The target is small ribosomal subunit protein uS11 from bacteria.

Target sequence: MKSKDKVKKKQAIPSFAIVSIVAGFNNTLITIAGSDGRVICRGSTGVVGFKGARRSTPYAASIAADKVGKDAYALGVREVAVKLKGPGQGRISAVKSLRSAGLKISSITDVTPIPHNGCRPRKRRRG

Starting binder sequence: PHSPAELARRNAQFMVEGTAELLLEFAEILLEKGKATKETLQDLKDVVRDFGKLLGYTEAIPEFNRLIDEIEARIQ

In silico complex, binder last:
């Protein structure tokens, strides 16, 4: 009988998730996906987007990560592996906020940026 | 020098494409571990679509969806 055992067992529930963080210059995007592959929740610092608001970038990242982390915790997540991309200053703030939300950080991997596709110029001469 | 509007667009592009790249890597891991399903892959499409709409950069969505469809085809 396929009952609700896999949902109701407190100690047997796999509470591990993968957190993907993209930390850009003014924004941080966070996606949390469970070990079963399903996306649990996601968040962003770009709600209103005070571009150039210097005091909001690390703070906004901490707010976004705290909200997403607390939502994940409420759904049963307890431990995460974090994948970081991008040079933004919000990356550290986001990780600290996930920990403060109650999540154990089992690993942190800084994923190398994807190389540009061969000869694609980054800047067009048309300005 | 770039205008503020152009810098915002380039930032949105970086953020949405960066998320797509991370989620494609995750999708490949799901496929390798036998956890890629129509539902798990659709979740990833929804994330990129929603972030693209949020930041006003939707150009990456069709290409991301195509790449996810290629991964889905490899499930069977």
């Amino acid at each position: 009988m396929k009952s609700k055992d896999k949902v109701k067992k407190k100690q047997a529930i796999p509470s591990f998730a993968i957190v993907s963080i993209v930390a850009g210059f003014n924004n941080t995007l966070i996606t949390i996906a469970g070990s079963d592959g399903r996306v649990i929740c996601r968040g962003s610092t770009g709600v209103v987007g005070f571009k150039g608001a210097r005091r909001s970038t690390p703070y906004a990242a901490s707010i976004a990560a705290d909200k997403v982390g607390k939502d994940a915790y409420a759904l049963g997540v307890r431990e995460v592996a974090v994948k970081l991309k991008g040079p933004g200053q919000g990356r550290i703030s986001a990780v600290k906020s996930l920990r403060s939300a109650g999540l154990k950080i089992s690993s942190i991997t800084d994923v190398t940026p994807i190389p540009h596709n061969g000869c694609r110029p980054r800047k067009r001469r048309r300005g | 020098p770039h205008s503020p509007a152009e810098l915002a667009r380039r930032n949105a592009q970086f953020m949405v494409e960066g998320t797509a790249e991370l989620l494609l890597e995750f999708a490949e891991i799901l496929l390798e571990k036998g956890k890629a399903t129509k539902e798990t892959l659709q979740d990833l499409k929804d994330v990129v679509r929603d972030f693209g709409k949020l930041l006003g950069y939707t150009e990456a969505i069709p290409e991301f969806n195509r790449l996810i469809d290629e991964i889905e085809a490899r499930i069977q």

All structures and outcomes below reflect a computational prediction of the interface, not a laboratory measurement.

## Design 1: T40N

Binding is evaluated for T40N, which is predicted to help. In the binder's second helix, Thr40 rests against target loop residues Gly37 and Arg38. Asn40 keeps both contacts and adds a hydrogen bond to the backbone of target Asp36, the likely source of the gain. This design becomes the current lead.

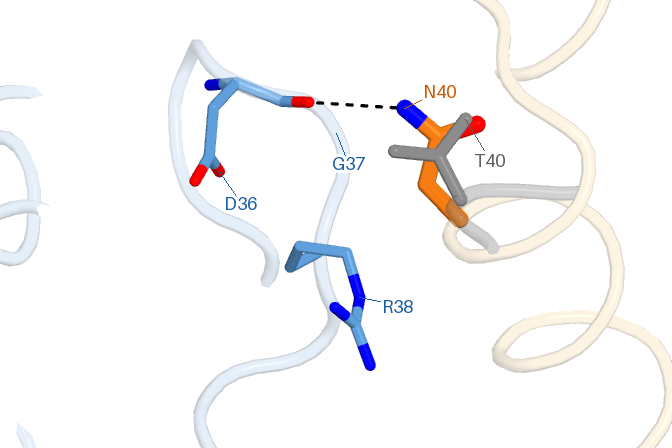
T40N beside target Asp36, Gly37 and Arg38, with the old side chain in gray, the new one in orange and target residues in blue. These views use one predicted model apiece and draw its polar contacts as dashes; the text goes by what most predictions agree on, which may be fewer bonds.

## Design 2: F26Y

Predicted affinity following F26Y turns out lower than that of the current lead. Either ring at this first-helix position lies against target Ile18, Ala33 and Gly37, and tyrosine adds a hydrogen bond to the backbone of target Gly34. These contacts do not explain the loss, and the mutation is set aside.

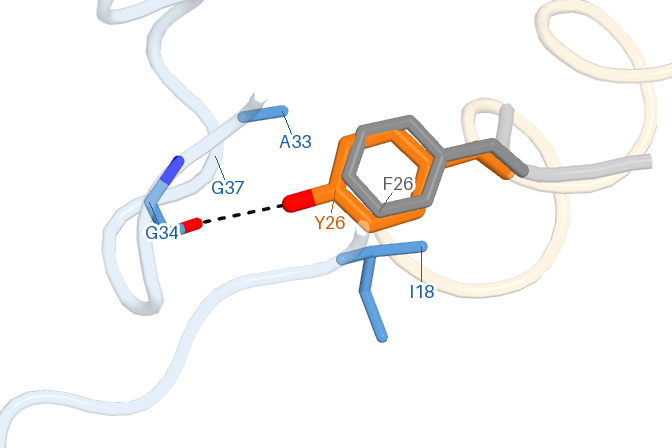
F26Y with target Ile18, Ala33, Gly34 and Gly37.

## Design 3: L7A+N40T+D43E+L54E

Adding L7A+N40T+D43E+L54E to the binder should make binding much weaker. Reverting to Thr40 removes the hydrogen bond to target Asp36, while Glu43 reproduces the aspartate's contacts with target Arg38 and Val39. Binder Glu54 gains a hydrogen bond to target Ser44, and position 7 has no lasting contact either way. The drop cannot be assigned to one mutation here, and none is kept.

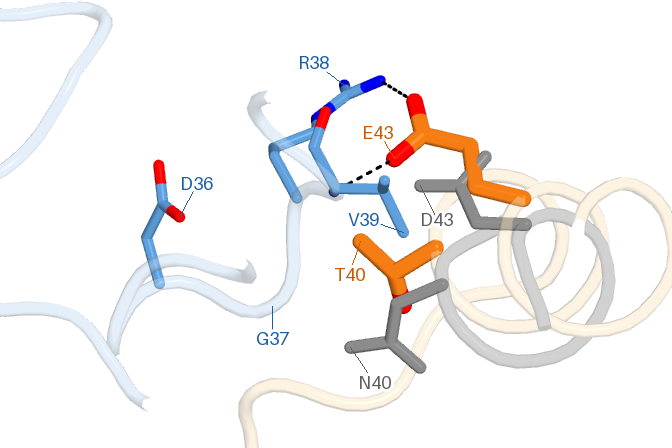
D43E and N40T along target residues Asp36 to Val39.

## Design 4: T19L

Binding is evaluated for T19L, which hurts it in the prediction. Thr19, in the binder's first helix, only grazes target Val22 and Leu29, whereas leucine settles against both. Binder Asp50 also gains packing with target Arg42. The added contact leaves the decline unexplained, and the current lead keeps threonine.

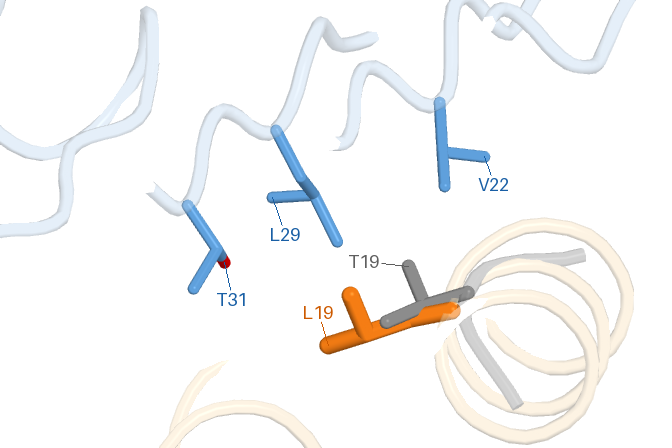
T19L facing target Val22, Leu29 and Thr31.

## Design 5: D43E

Computed affinity following D43E alone turns out much lower. Both acids at this second-helix position contact target Arg38 and Val39, with a salt bridge to the former and a hydrogen bond to the backbone of the latter. The contacts therefore offer no reason for the penalty, although its size suggests that D43E contributes to the loss in design 3. The current lead stands.

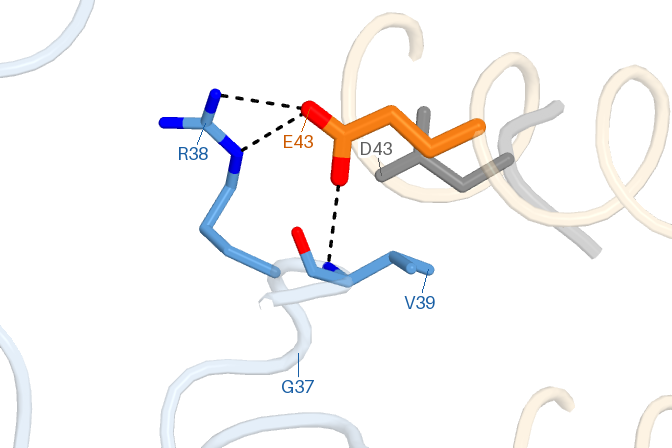
D43E next to target Gly37, Arg38 and Val39.

## Design 6: L7I+L22E+F51A

Adding L7I+L22E+F51A is expected to weaken binding greatly. Binder Leu22 covers target Ser20, Val22, Lys85 and Val111, but Glu22 retains only Lys85, now with a salt bridge. Binder Phe51 lies across target Leu29, Arg42 and Gly43, whereas alanine scarcely reaches Leu29. Position 7 remains uninvolved.

Elsewhere, binder Glu25 pairs with target Lys83, while binder Asn11 loses its hydrogen bond to target Asn27 and binder Glu21 its packing against target Lys85. The new charge pairs probably cannot replace the nonpolar contact lost from both helices. The design is not kept.

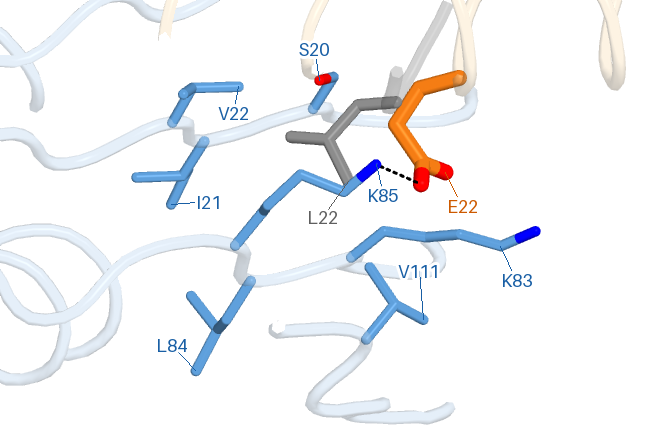
L22E among target Ser20, Val22, Lys83, Lys85 and Val111.

## Design 7: N11D+E17R+L54E

Binding is evaluated for N11D+E17R+L54E, a combination predicted to help. In the first helix, Asn11 hydrogen-bonds to target Asn27. Asp11 instead nestles against target Gly24, Phe25 and Asn26, forming hydrogen bonds to the backbone of the last two and to the Asn26 side chain. A carboxylate is well suited to the exposed backbone NH groups of such a loop.

Binder Glu54 turns a marginal contact with target Ser44 into a hydrogen bond, Arg17 has no stable partner, and binder Glu21 loses its packing against target Lys85. Asp11 is a plausible contributor, but its effect is not isolated. All three mutations join T40N in the current lead.

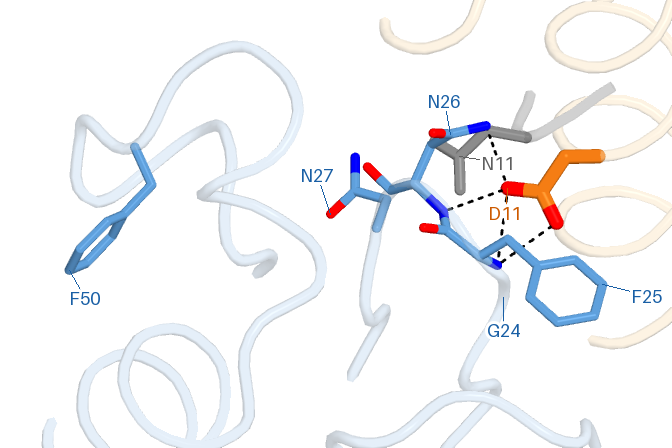
N11D at the target loop of Gly24, Phe25, Asn26 and Asn27.

## Design 8: L22W+L23Y+L44K

Modelled affinity following L22W+L23Y+L44K turns out lower. Trp22 keeps the contact with target Ser20 but exchanges Lys85 and Val111 for Ile18 and Lys83. The other two leucines make little contact, whereas Tyr23 meets target Val39 and hydrogen-bonds to Thr31, and Lys44 bonds to the backbone of target Gly37.

Binder Phe51 replaces Val47 against target Thr31, and binder Glu39 reaches target Arg38. The bulkier residues may shift the fit unfavorably despite their new hydrogen bonds. The current lead is unchanged.

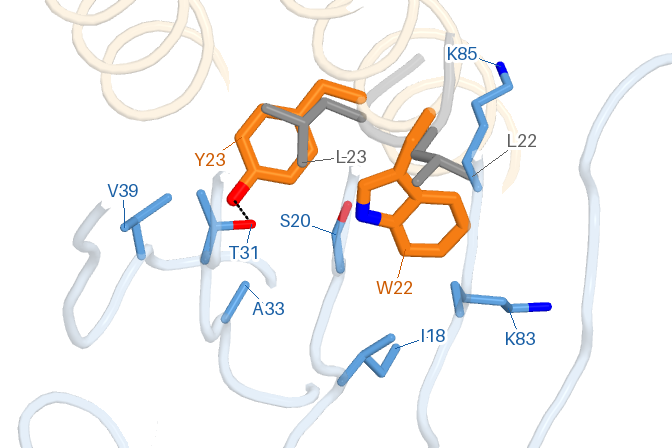
L22W and L23Y with target Ile18, Ser20, Thr31, Val39, Lys83 and Lys85.

## Design 9: L22R

Adding L22R to the binder should make binding far weaker. Arginine still touches target Val111 but gives up the leucine's packing with target Ser20 and Lys85, and it places a positive charge near that lysine. Repulsion and lost packing probably outweigh a new contact between binder Phe14 and the same lysine. Leu22 stays.

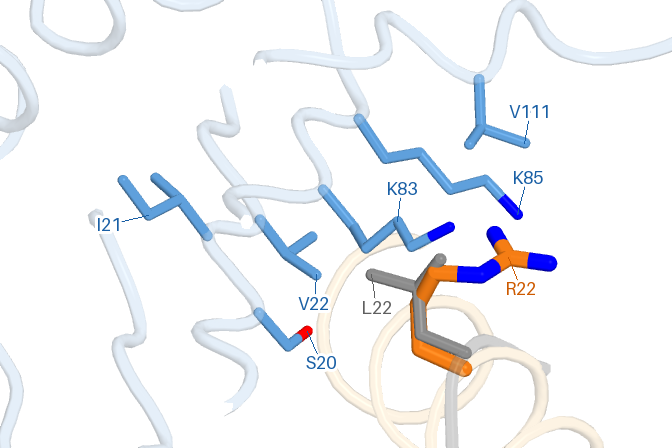
L22R near target Ser20, Lys83, Lys85 and Val111.

## Design 10: A8V+L22I+N40Q+F51W

Binding is evaluated for A8V+L22I+N40Q+F51W, which is predicted to hurt. Val8, like alanine, only brushes target Asn26, and Ile22 adds target Lys83 to the leucine's partners. Trp51 extends to target Ser44 and hydrogen-bonds to Thr31, while Gln40 loses target Arg38 and the backbone bond to Asp36.

Binder Phe14 and Phe26 gain some packing, but binder Asp43 and Glu54 lose their hydrogen bonds to target Val39 and Ser44, and binder Val47 leaves target Thr31. This suggests a poorer seating of the second helix, with no single cause identifiable. None of the mutations is retained.

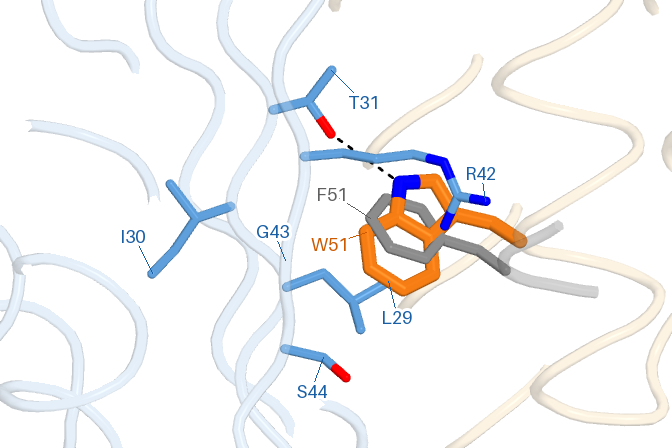
F51W with target Leu29, Thr31, Arg42, Gly43 and Ser44.

## Design 11: L30K

Predicted affinity following L30K is essentially unchanged. Leu30, late in the binder's first helix, touches target Gly37. Lysine preserves this and adds packing and a backbone hydrogen bond with target Ser35. The cost of ordering a flexible side chain may cancel the benefit, and the current lead stands.

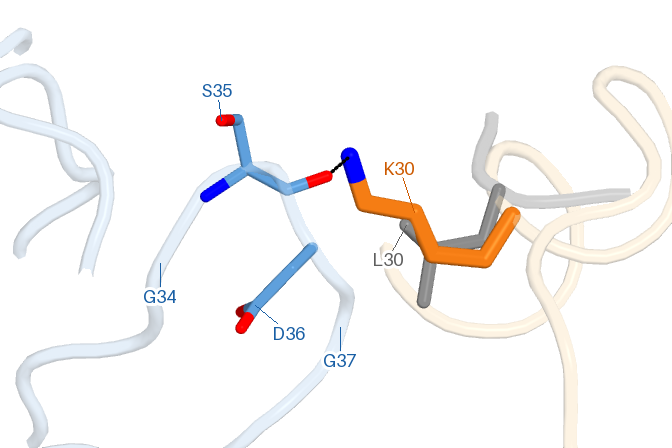
L30K beside the target loop from Gly34 to Gly37.

## Design 12: F14M+M15F+K38E+E39Q

Adding F14M+M15F+K38E+E39Q is expected to make binding much weaker. The binder can no longer be placed reliably, so its new contacts are unknown. In the current lead, Phe14 sits on target Gly86 and Pro87, and Met15 on target Val22, Gly24, Asn27 and Leu29. Binder Lys38 and Glu39 make little or no contact. Disruption of the first-helix pair is thus a reasonable but unproven explanation, and the design is dropped.

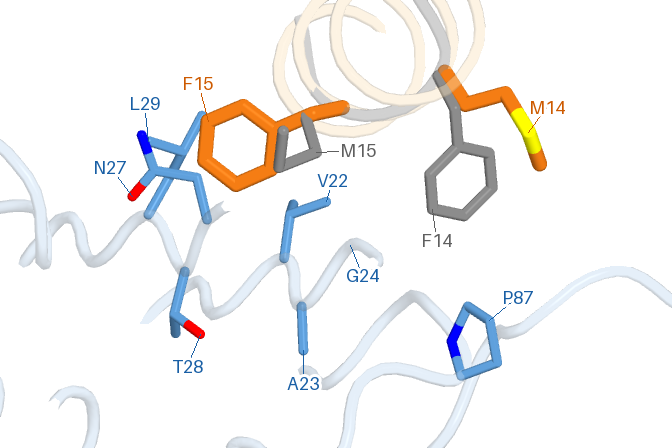
M15F and F14M, laid onto the earlier design's pose, with target Val22, Gly24, Asn27, Leu29 and Pro87.

## Design 13: D11S+F14M+D43P+L55S

Binding is evaluated for D11S+F14M+D43P+L55S, which hurts it severely in the prediction. Again the bound arrangement is too uncertain to interpret. Each replaced residue engages the target: Asp11 at the Gly24 to Asn26 loop, Phe14 at Gly86 and Pro87, Asp43 at Arg38 and Val39, and Leu55 at Leu29. Proline may also distort the second helix. The current lead is retained.

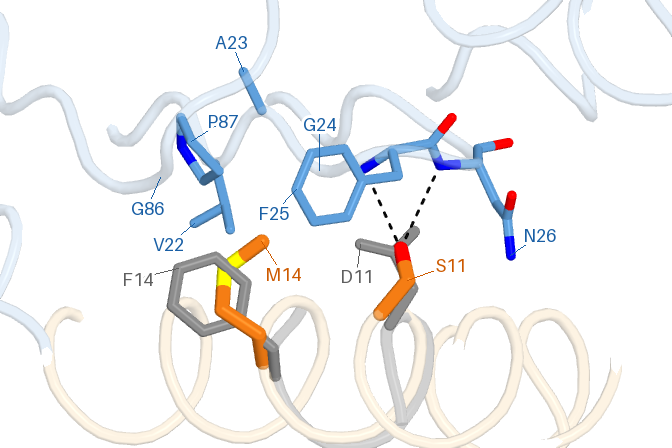
D11S and F14M with target Gly24, Phe25, Asn26, Gly86 and Pro87.

## Design 14: F26Y+L30M+D43E+L55V

Computed affinity following F26Y+L30M+D43E+L55V turns out higher. Tyr26 keeps the ring's packing and hydrogen-bonds to the backbone of target Gly34, Gly37 and Arg38, while Met30 reaches target Ser35 as well as Gly37. Binder Lys35 now touches target Asp36, and binder Asn40 moves its backbone bond from Asp36 to Gly37. Glu43 holds target Val39 but loses Arg38, and Val55 only skims target Asn27 and Leu29, giving up the leucine's firmer contact with the latter.

F26Y and D43E are each unfavorable alone in an earlier lead, so their effects appear to depend on context. A rearranged fit around this target loop may let the tyrosine hydroxyl bond more fully. All four mutations enter the current lead.

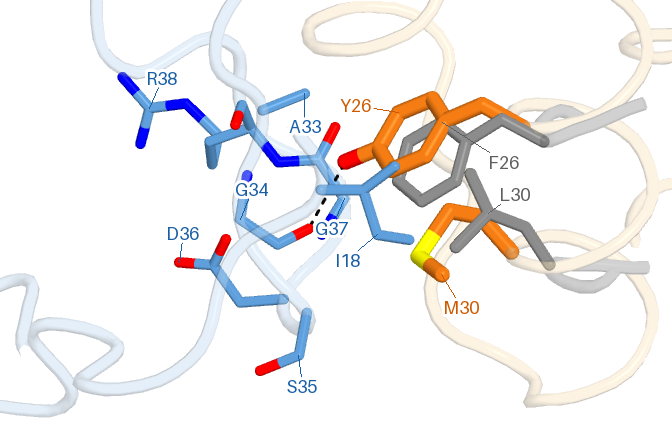
F26Y and L30M with target Ile18, Ala33 and the loop from Gly34 to Arg38.

## Design 15: S3N

Adding S3N to the binder should make binding no different to any clear degree. The position lies in a loop near the binder's N-terminus, where neither serine nor asparagine consistently meets the target. The mutation is not carried forward.

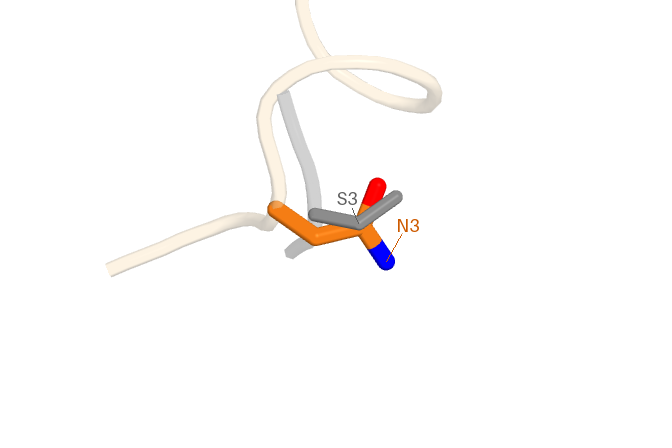
S3N, with no target residue close enough to be drawn.

## Design 16: S3N+A8L+T19L

Binding is evaluated for S3N+A8L+T19L, which is predicted neither to help nor to hurt appreciably. Asn3 remains away from the interface. Leu8 and Leu19 firm up faint contacts with target Asn26 and Val22, respectively, with no evident net benefit. The current lead stays as it is.

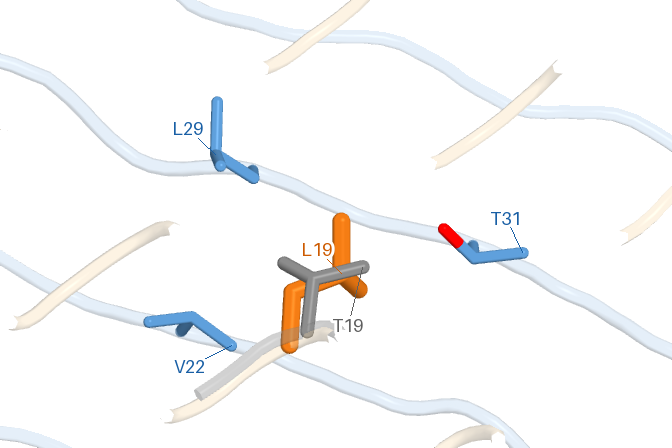
T19L alongside target Val22, Leu29 and Thr31.

## What the predictions favor

The best design overall is design 14, which carries N11D+E17R+F26Y+L30M+T40N+D43E+L54E+L55V. It is predicted to bind far better than the starting binder, and its interface is modelled with confidence.

Final binder sequence: PHSPAELARRDAQFMVRGTAELLLEYAEIMLEKGKATKENLQELKDVVRDFGKEVGYTEAIPEFNRLIDEIEARIQ

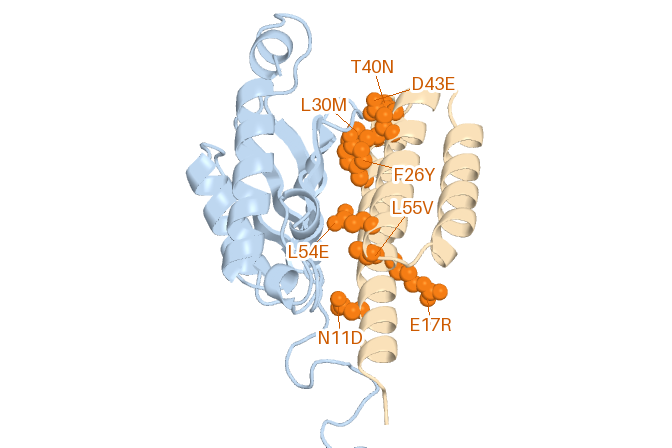
The final complex, with the target in pale blue, the binder in pale orange and side chains that differ from the start as orange spheres.

The predictions favor a nonpolar center laid over the target's strands. On the first helix, Phe14 covers target Val22 and Lys85 to Pro87, Met15 spans target Val22 and Leu29, and Leu22 meets target Ser20, Lys85 and Val111. On the second, Val47 and Phe51 together cover target Leu29, Thr31, Val39, Arg42 and Gly43. The most direct evidence concerns position 22, where leucine is strongly preferred to arginine.

Around this center, the favored side chains hydrogen-bond to the target backbone: Asp11 to target Phe25 and Asn26, Tyr26 and Asn40 to the target loop from Gly34 to Arg38, and an acid at position 43 to target Val39. Binder Glu21 and Asp50 complement target Lys85 and Arg42, and binder Glu54 bonds to target Asn27 and Ser44. Tyr26 and Glu43 are favored only as a set with Met30 and Val55, and should not be assumed to help separately.

The predictions argue against a charge at binder position 22, particularly a positive one, and against combinations that replace Phe14, Met15 or Phe51 or put proline in the second helix. Extra bulk at binder positions 8 and 19 brings no predicted gain, so added contact alone is not a sufficient reason to keep a mutation.